Interviewer: The target is a CBS domain-containing protein from the Terrabacteria group.

Target sequence: MTNILFFLLPKVQVEYLFGDFSLRQAMEKMEYHRYSVVPVVSRDGKYLYSLSEGDILYALKNNKYSFDELNKIPLSSIARKRNFESVSINASMDDLANLIVNQNFVPVVDDKGIFIGIVTRKSVINYLLEK

Starting binder: MKKKLSKEELIKEIEELRKIFKNLLKLQKEQRESFKKKEEEFKKNGGSDEDYIDLYLQRDEAEDKIEKPIIIVLLKMYKLTKQLEEESQ

In silico complex, binder last:
Amino acid sequence: MTNILFFLLPKVQVEYLFGDFSLRQAMEKMEYHRYSVVPVVSRDGKYLYSLSEGDILYALKNNKYSFDELNKIPLSSIARKRNFESVSINASMDDLANLIVNQNFVPVVDDKGIFIGIVTRKSVINYLLEK
Amino acid sequence: MKKKLSKEELIKEIEELRKIFKNLLKLQKEQRESFKKKEEEFKKNGGSDEDYIDLYLQRDEAEDKIEKPIIIVLLKMYKLTKQLEEESQ
């Protein structure tokens, strides 16, 4: 638990999407955030999955959506290249290390699956370089 | 259990990893500058939205490919540094 807290970007500092968003709502929200991957959560706060800007751009490249169509495309219908596995806040540093090598973005959840924040490769790298 | 390294062997391994790390940071910097130049040329010459998406996807993929070995090397250096600190007591 405590080891992961050093790297945690808490939920209050993280932009996230709701699972019932449209593609347009997701694109508007992602215009203003710093990370190429964004968590998607349920209305009751449970982590559902993550979506990358690449996933959206690939969908736009493969489909010629009109502007009006974007409001009607469910976010859940967007194909994702990768699944971003979450880690428990109580997990060990070894568990986090195993994920962060293959995922540049790791969602963090509590014991009920509630989304509480993220760890990024950048946050880990920055912490280790300051030591 | 892996072989146990002496203090001198730990220092040497850490130094070799630091050299690799510095080379990876240099490659990352060069890659970022290359994409920045491509982006400036795109803006100056104009291009389609589809061309922009292709450039973004290429940059994103390239960034992921360089970040993975960087984090691997850095985590290895961290582990060995901790081991060295324990043996220095």

Designer: All structures and outcomes here are computed predictions, not laboratory measurements.

Interviewer: The first candidate carries Thr81→Gln, in the binder's second helix. How does it fare?

Designer: It scores level with the starting design, which remains the baseline. Neither side chain keeps in touch with the target. The binder's Glu67 settles against the target's Arg121, without apparent benefit.

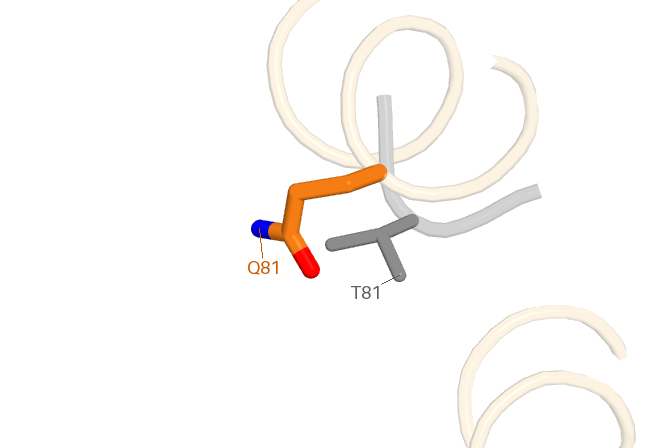
Thr81→Gln, with the old side chain in gray and the new in orange; target residues are blue in close-ups, but none is near enough to draw here. Each close-up shows one of several predicted models, with close polar atoms joined by dashes; only those that persist from model to model count as bonds in the text.

Interviewer: What does Asp64→Ser do, in the same helix?

Designer: It is predicted to bind worse. Aspartate forms salt bridges with the target's Arg82, in a loop, and Arg121, in a helix. Serine only grazes them, and being neutral, it probably gives up useful attraction to this positive patch. Asp64 stays.

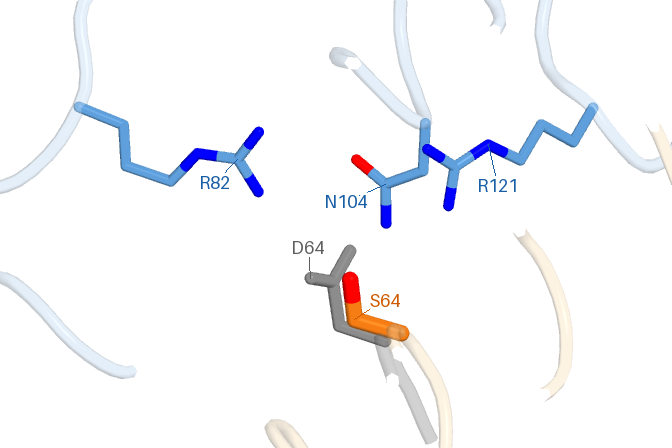
Asp64→Ser beside the target's Arg82, Asn104 and Arg121.

Interviewer: And Glu67→Asn, a turn further along?

Designer: That scores far below the baseline and is dropped. Glutamate also forms a salt bridge with the target's Arg121, while asparagine is shorter and uncharged. Losing that pairing may be the cause, but the candidate cannot be placed reliably on the target, so its contacts are unknown.

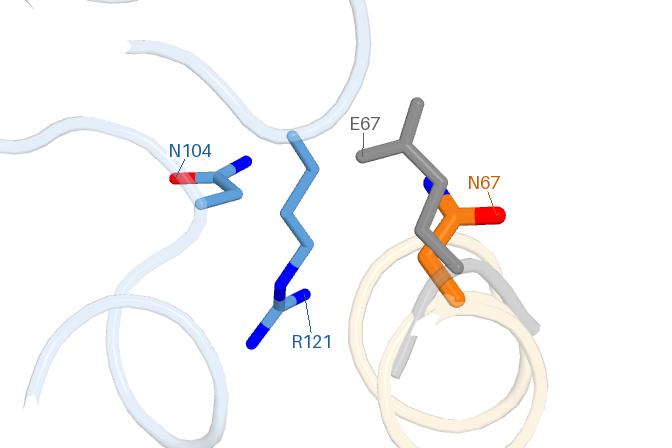
Glu67→Asn with the target's Asn104 and Arg121.

Interviewer: What about Leu75→Lys?

Designer: Predicted binding is much worse, so leucine stays. It rests against Ala97 in a target helix, whereas the lysine candidate has no trustworthy bound arrangement. I infer that this nonpolar spot tolerates a charge poorly, since burying one means stripping away its water.

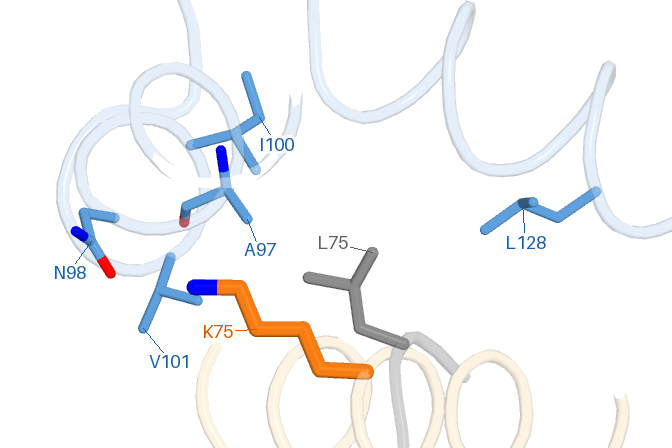
Leu75→Lys, with the variant laid onto the earlier design's pose, near the target's Ala97, Ile100, Val101 and Leu128.

Interviewer: In the first helix, how does Glu16→Arg compare?

Designer: It scores about the same, and the baseline stands. Neither residue engages the target, which probably explains why even reversing the charge matters so little.

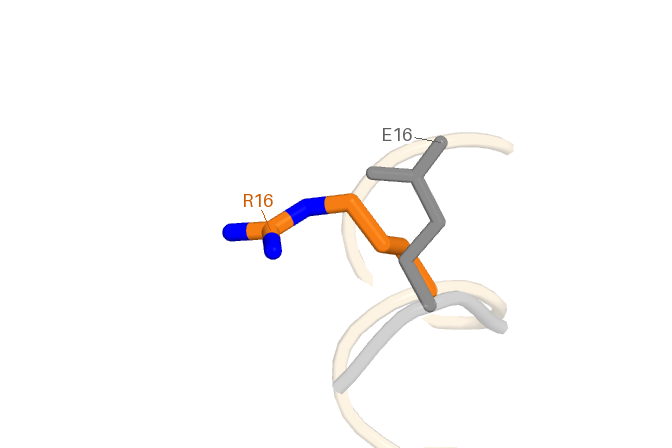
Glu16→Arg, with no target residue close enough to draw.

Interviewer: Back in the second helix, what comes of Asp54→Gln?

Designer: The candidate is predicted to bind worse and is set aside. Aspartate pairs with the target's Lys61, but neutral glutamine finds no lasting partner. Elsewhere, the binder's Lys68 leaves the target's Val101, and its Glu67 settles against Arg121. The missing salt bridge is the likeliest cause.

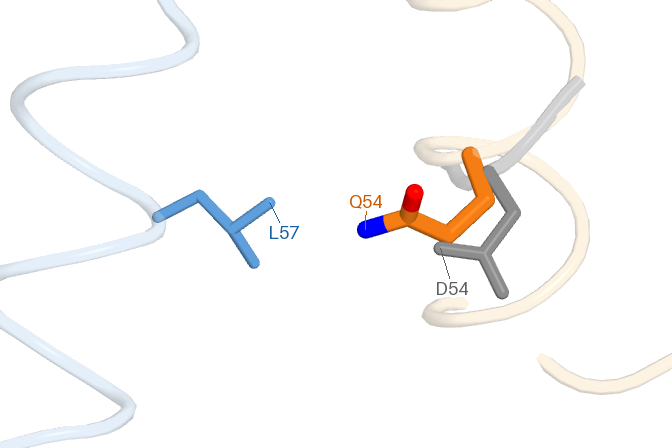
Asp54→Gln near the target's Leu57, with the old binder laid onto the new pose.

Interviewer: What happens with Met77→Arg?

Designer: It scores far above the baseline and takes its place. Methionine has no regular partner on the target, and arginine only brushes Leu128 and Lys131. Nearby, though, the binder's Glu67, Ile71 and Leu74 gain packing against the target's Arg121, Ile100 and Leu129, respectively. The helix may sit more snugly, but arginine's own light contacts don't explain so large a gain.

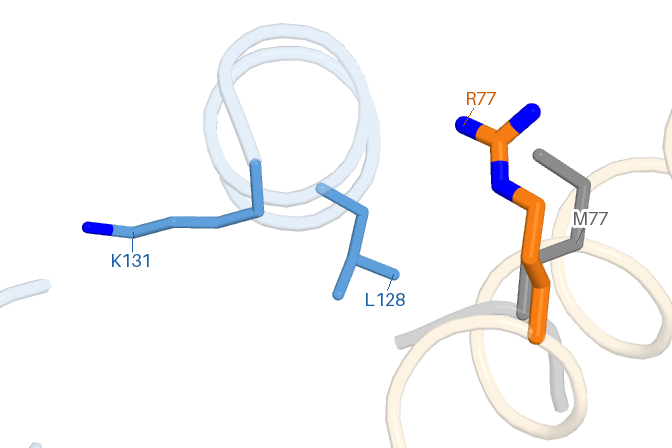
Met77→Arg beside the target's Leu128 and Lys131.

Interviewer: With Arg77 carried forward, what does Glu50→Asp do?

Designer: The predicted binding is essentially unchanged, so Glu50 stays. Glutamate lies against the target's Lys61, and the shorter aspartate forms a salt bridge with its Lys64 instead. Trading one lysine neighbor for another may simply be an even exchange.

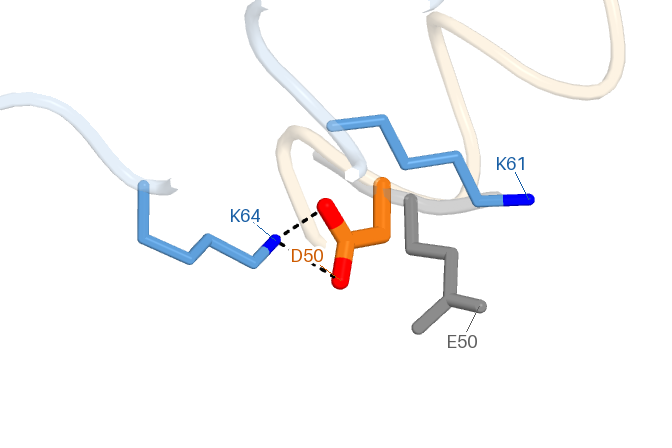
Glu50→Asp with the target's Lys61 and Lys64.

Interviewer: How about Tyr78→His?

Designer: It scores on a par with the baseline and isn't adopted. Tyrosine leans on the target's Leu128 and Lys131, while histidine keeps only Leu128. That suggests a smaller ring can do the job here.

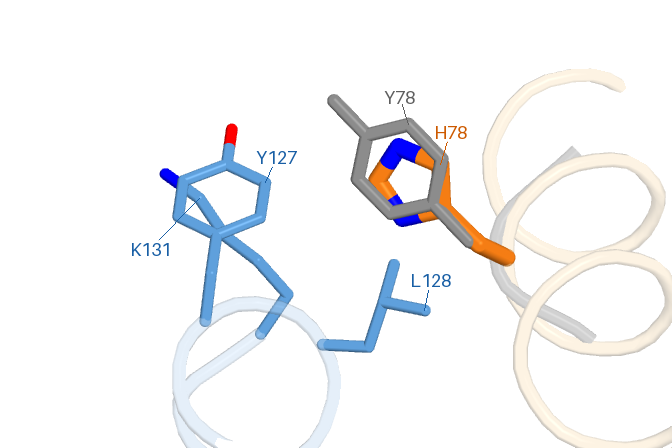
Tyr78→His near the target's Tyr127, Leu128 and Lys131.

Interviewer: And Leu57→His in the binder?

Designer: It is predicted to bind far worse, so it is discarded. In this baseline, leucine meets the target's Tyr58, whereas histidine merely skims Glu53. The binder's Ile53 loses the target's Leu57 and Lys61, and its Asp54 loses the salt bridge to Lys61.

At the other end, the binder's Ile70 gains the target's Ile125, and its Tyr78 hydrogen-bonds to Thr2, evidently without compensating. The polar ring seems to unseat the early part of the helix.

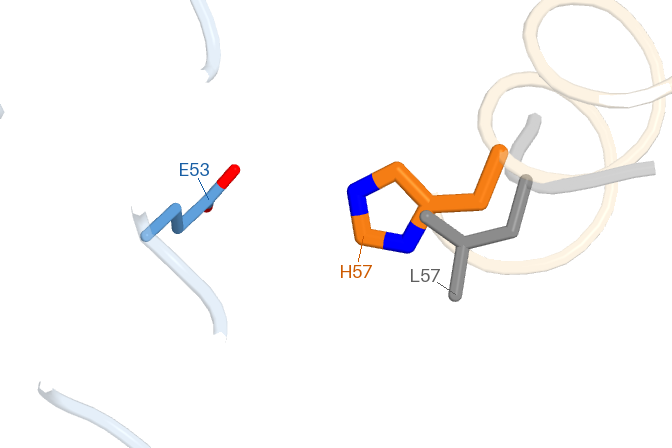
Leu57→His near the target's Glu53, with the old binder laid onto the new pose.

Interviewer: What is the result of Glu61→Asp?

Designer: It scores much like the baseline, which is retained. Although this position lies in the helix that faces the target, neither acid holds a contact across the interface.

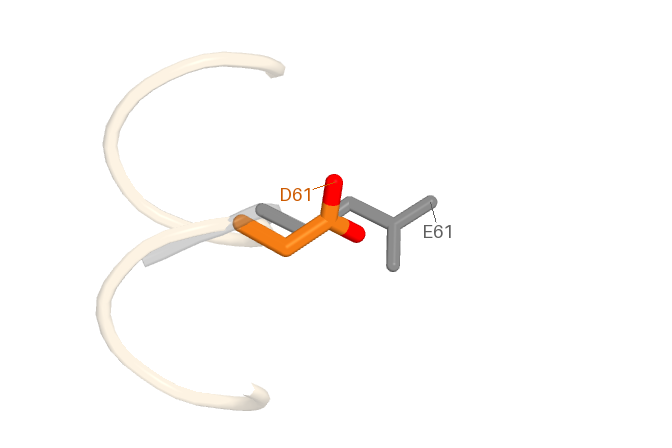
Glu61→Asp, with no target residue within drawing range.

Interviewer: And Glu87→Lys, near the binder's C-terminus?

Designer: Predicted binding hardly moves, and Glu87 stays. Neither side chain engages the target. The binder's Leu57 does lose touch with the target's Tyr58, which suggests that this particular contact is dispensable.

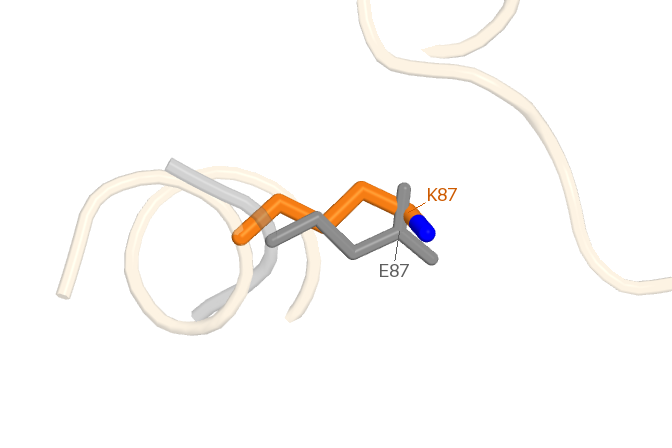
Glu87→Lys, with no target residue near enough to show.

Interviewer: What does Ile71→Met do?

Designer: It scores below the baseline and is rejected. Both residues nestle among the target's Ile100, Val101, Arg121, Val124 and Ile125, so a change of partners doesn't explain it. The binder's Leu57 loses the target's Tyr58, but that also happens harmlessly with Glu87→Lys. Perhaps branched isoleucine fits this largely nonpolar pocket better than flexible methionine.

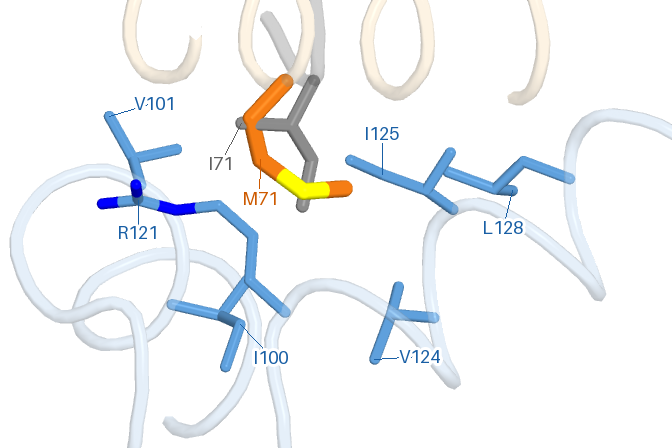
Ile71→Met among the target's Ile100, Val101, Arg121, Val124, Ile125 and Leu128.

Interviewer: How does Leu74→His fare?

Designer: It is predicted to bind worse, so Leu74 remains. Leucine covers the target's Ile125, Leu128 and Leu129. Histidine gives up Leu129, lies against Val124, Ile125 and Leu128, and hydrogen-bonds to the backbone of Val124 and Ile125. The binder's Leu75 and Tyr78 also lose the target's Leu128 and Lys131, respectively. On such a greasy surface, the hydrogen bonds apparently don't repay the lost packing.

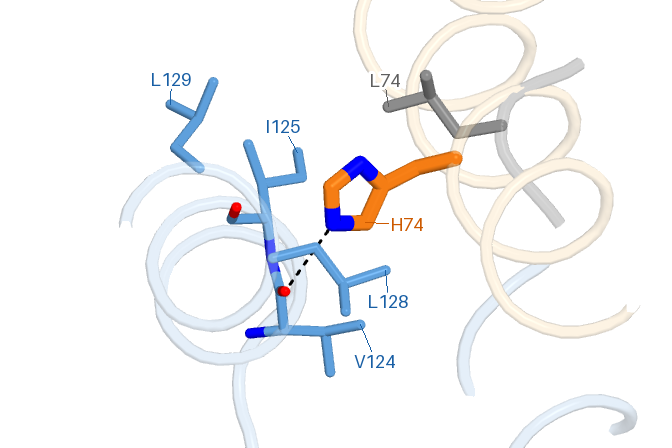
Leu74→His against the target's Val124, Ile125, Leu128 and Leu129.

Interviewer: What about Glu67→Asp?

Designer: This one scores below the baseline and isn't kept. Glutamate now lies along the target's Arg121 and Ile125 while making its salt bridge. Aspartate has the same charge but is a carbon shorter, and only just reaches Arg121. The binder's Ile71 also loses the target's Ile100, and its Tyr78 loses Lys131. Charge without reach seems insufficient.

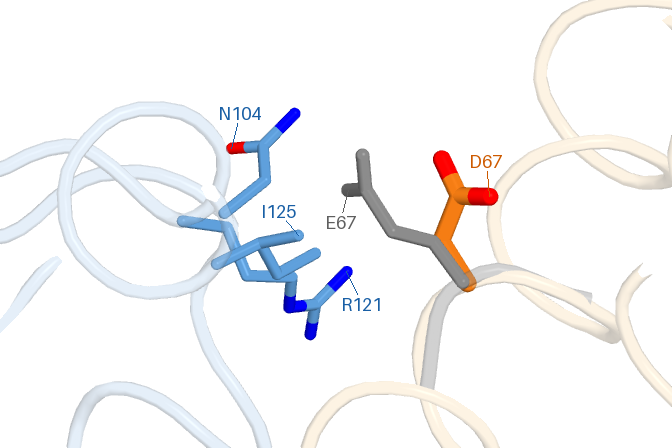
Glu67→Asp with the target's Asn104, Arg121 and Ile125.

Interviewer: And Glu67→Leu?

Designer: It is predicted to bind worse too, so glutamate stays. Leucine makes only glancing contact with the target's Arg121 and Ile125 and cannot form a salt bridge. Taken with asparagine and aspartate, this suggests the position needs both length and negative charge.

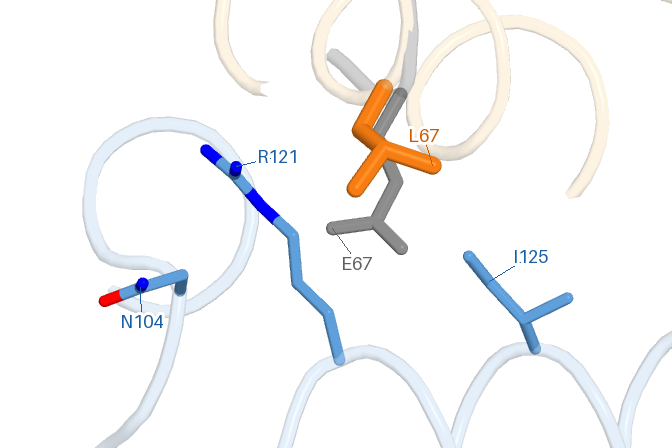
Glu67→Leu with the target's Asn104, Arg121 and Ile125.

Interviewer: What comes of Leu57→Glu in the binder?

Designer: It scores below the baseline and is dropped. Leucine's contact with the target's Tyr58 goes, and glutamate establishes none of its own. The binder's Ile53 and Asp54 both lose the target's Lys61, and its Tyr56 loses a hydrogen bond to Glu53. As with histidine, a polar replacement disturbs the neighbors, so leucine may matter mainly by keeping this stretch seated.

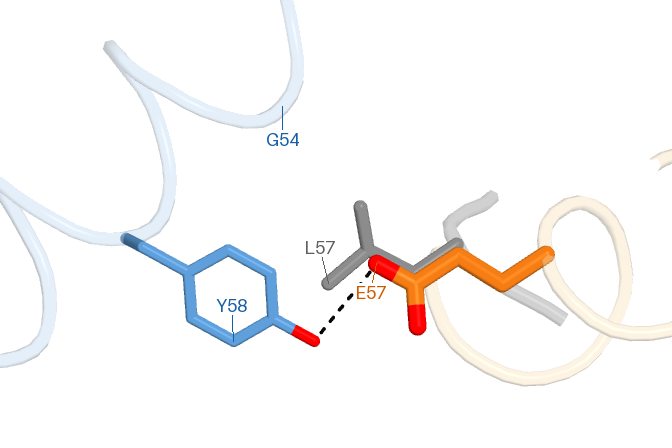
The binder's Leu57→Glu near the target's Gly54 and Tyr58.

Interviewer: In the first helix, what does Phe21→Thr do?

Designer: It is predicted to bind better and becomes the baseline. Phenylalanine presses against the target's Leu129, which the smaller threonine scarcely reaches. However, the binder's Ile70 gains contact with the target's Ile125, and its Arg77 hydrogen-bonds to the backbone of Lys131. Removing the bulky ring may let the second helix settle closer.

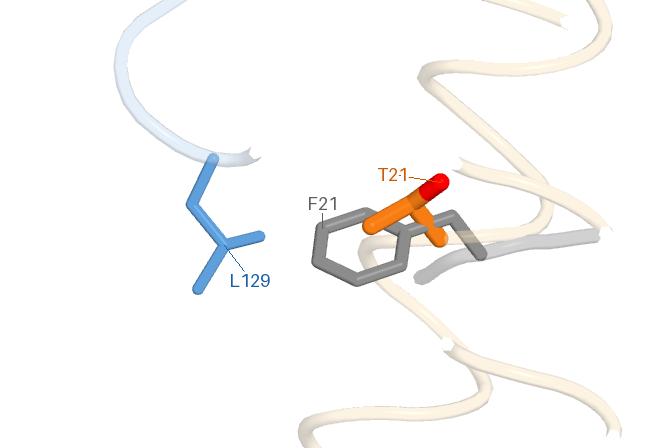
Phe21→Thr beside the target's Leu129.

Interviewer: With Thr21 and Arg77 in place, how does Glu50→Asp compare?

Designer: It scores about even with the baseline, so Glu50 is retained. Glutamate here only brushes the target's Lys61, and aspartate again forms a salt bridge with its Lys64. That pairing may be too exposed to water to add much.

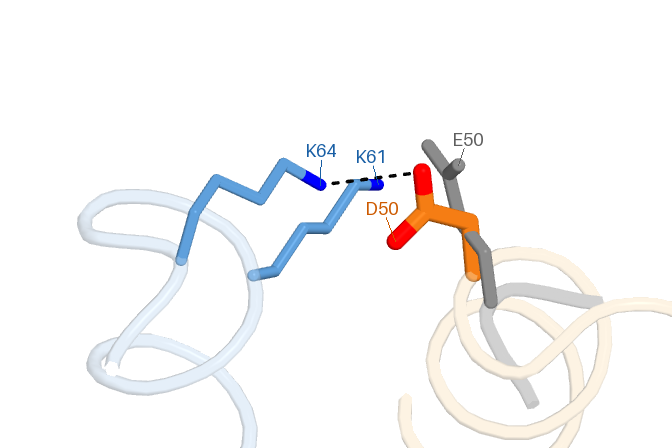
Glu50→Asp in the Thr21 background, with the target's Lys61 and Lys64.

Interviewer: Which design comes out best overall?

Designer: The one carrying Met77→Arg and Phe21→Thr. It scores far above the start, and its interface is predicted with confidence.

Final binder: MKKKLSKEELIKEIEELRKITKNLLKLQKEQRESFKKKEEEFKKNGGSDEDYIDLYLQRDEAEDKIEKPIIIVLLKRYKLTKQLEEESQ

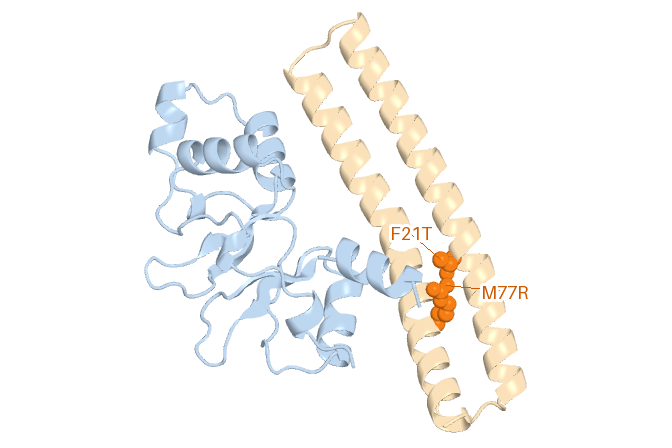
The whole final complex, with the target in pale blue, the binder in pale orange and the side chains that differ from the start as orange spheres.

Interviewer: So what does this target want from a binder?

Designer: The predictions favor a helix offering nonpolar packing alongside well-placed acids. The binder's Ile71, Leu74 and Leu75 cover the target's hydrophobic surface around Ala97, Ile100, Val101, Val124, Ile125, Leu128 and Leu129. Its Ile70 and Ile72 add packing and its Lys68 hydrogen-bonds to the target's Asn102, though no mutation tests those roles.

Acids are favored at binder positions 54, facing the target's Lys61, and 64, facing Arg82 and Arg121. Position 67 seems to need glutamate's full reach to Arg121. Leucine at binder position 57 appears to support Ile53, Asp54 and Tyr56 in their contacts with the target's Glu53, Leu57 and Lys61.

At the edge, the predictions favor arginine at binder position 77, which ends up hydrogen-bonding to the backbone of the target's Leu128 and Lys131, and threonine over bulky phenylalanine at 21. Position 78 accepts tyrosine or histidine, and the changes tried at 16, 50, 61, 81 and 87 make little difference.

They argue against polar or charged replacements for the binder's leucines at 57, 74 and 75, methionine at 71, neutralizing the key acids, and shortening Glu67.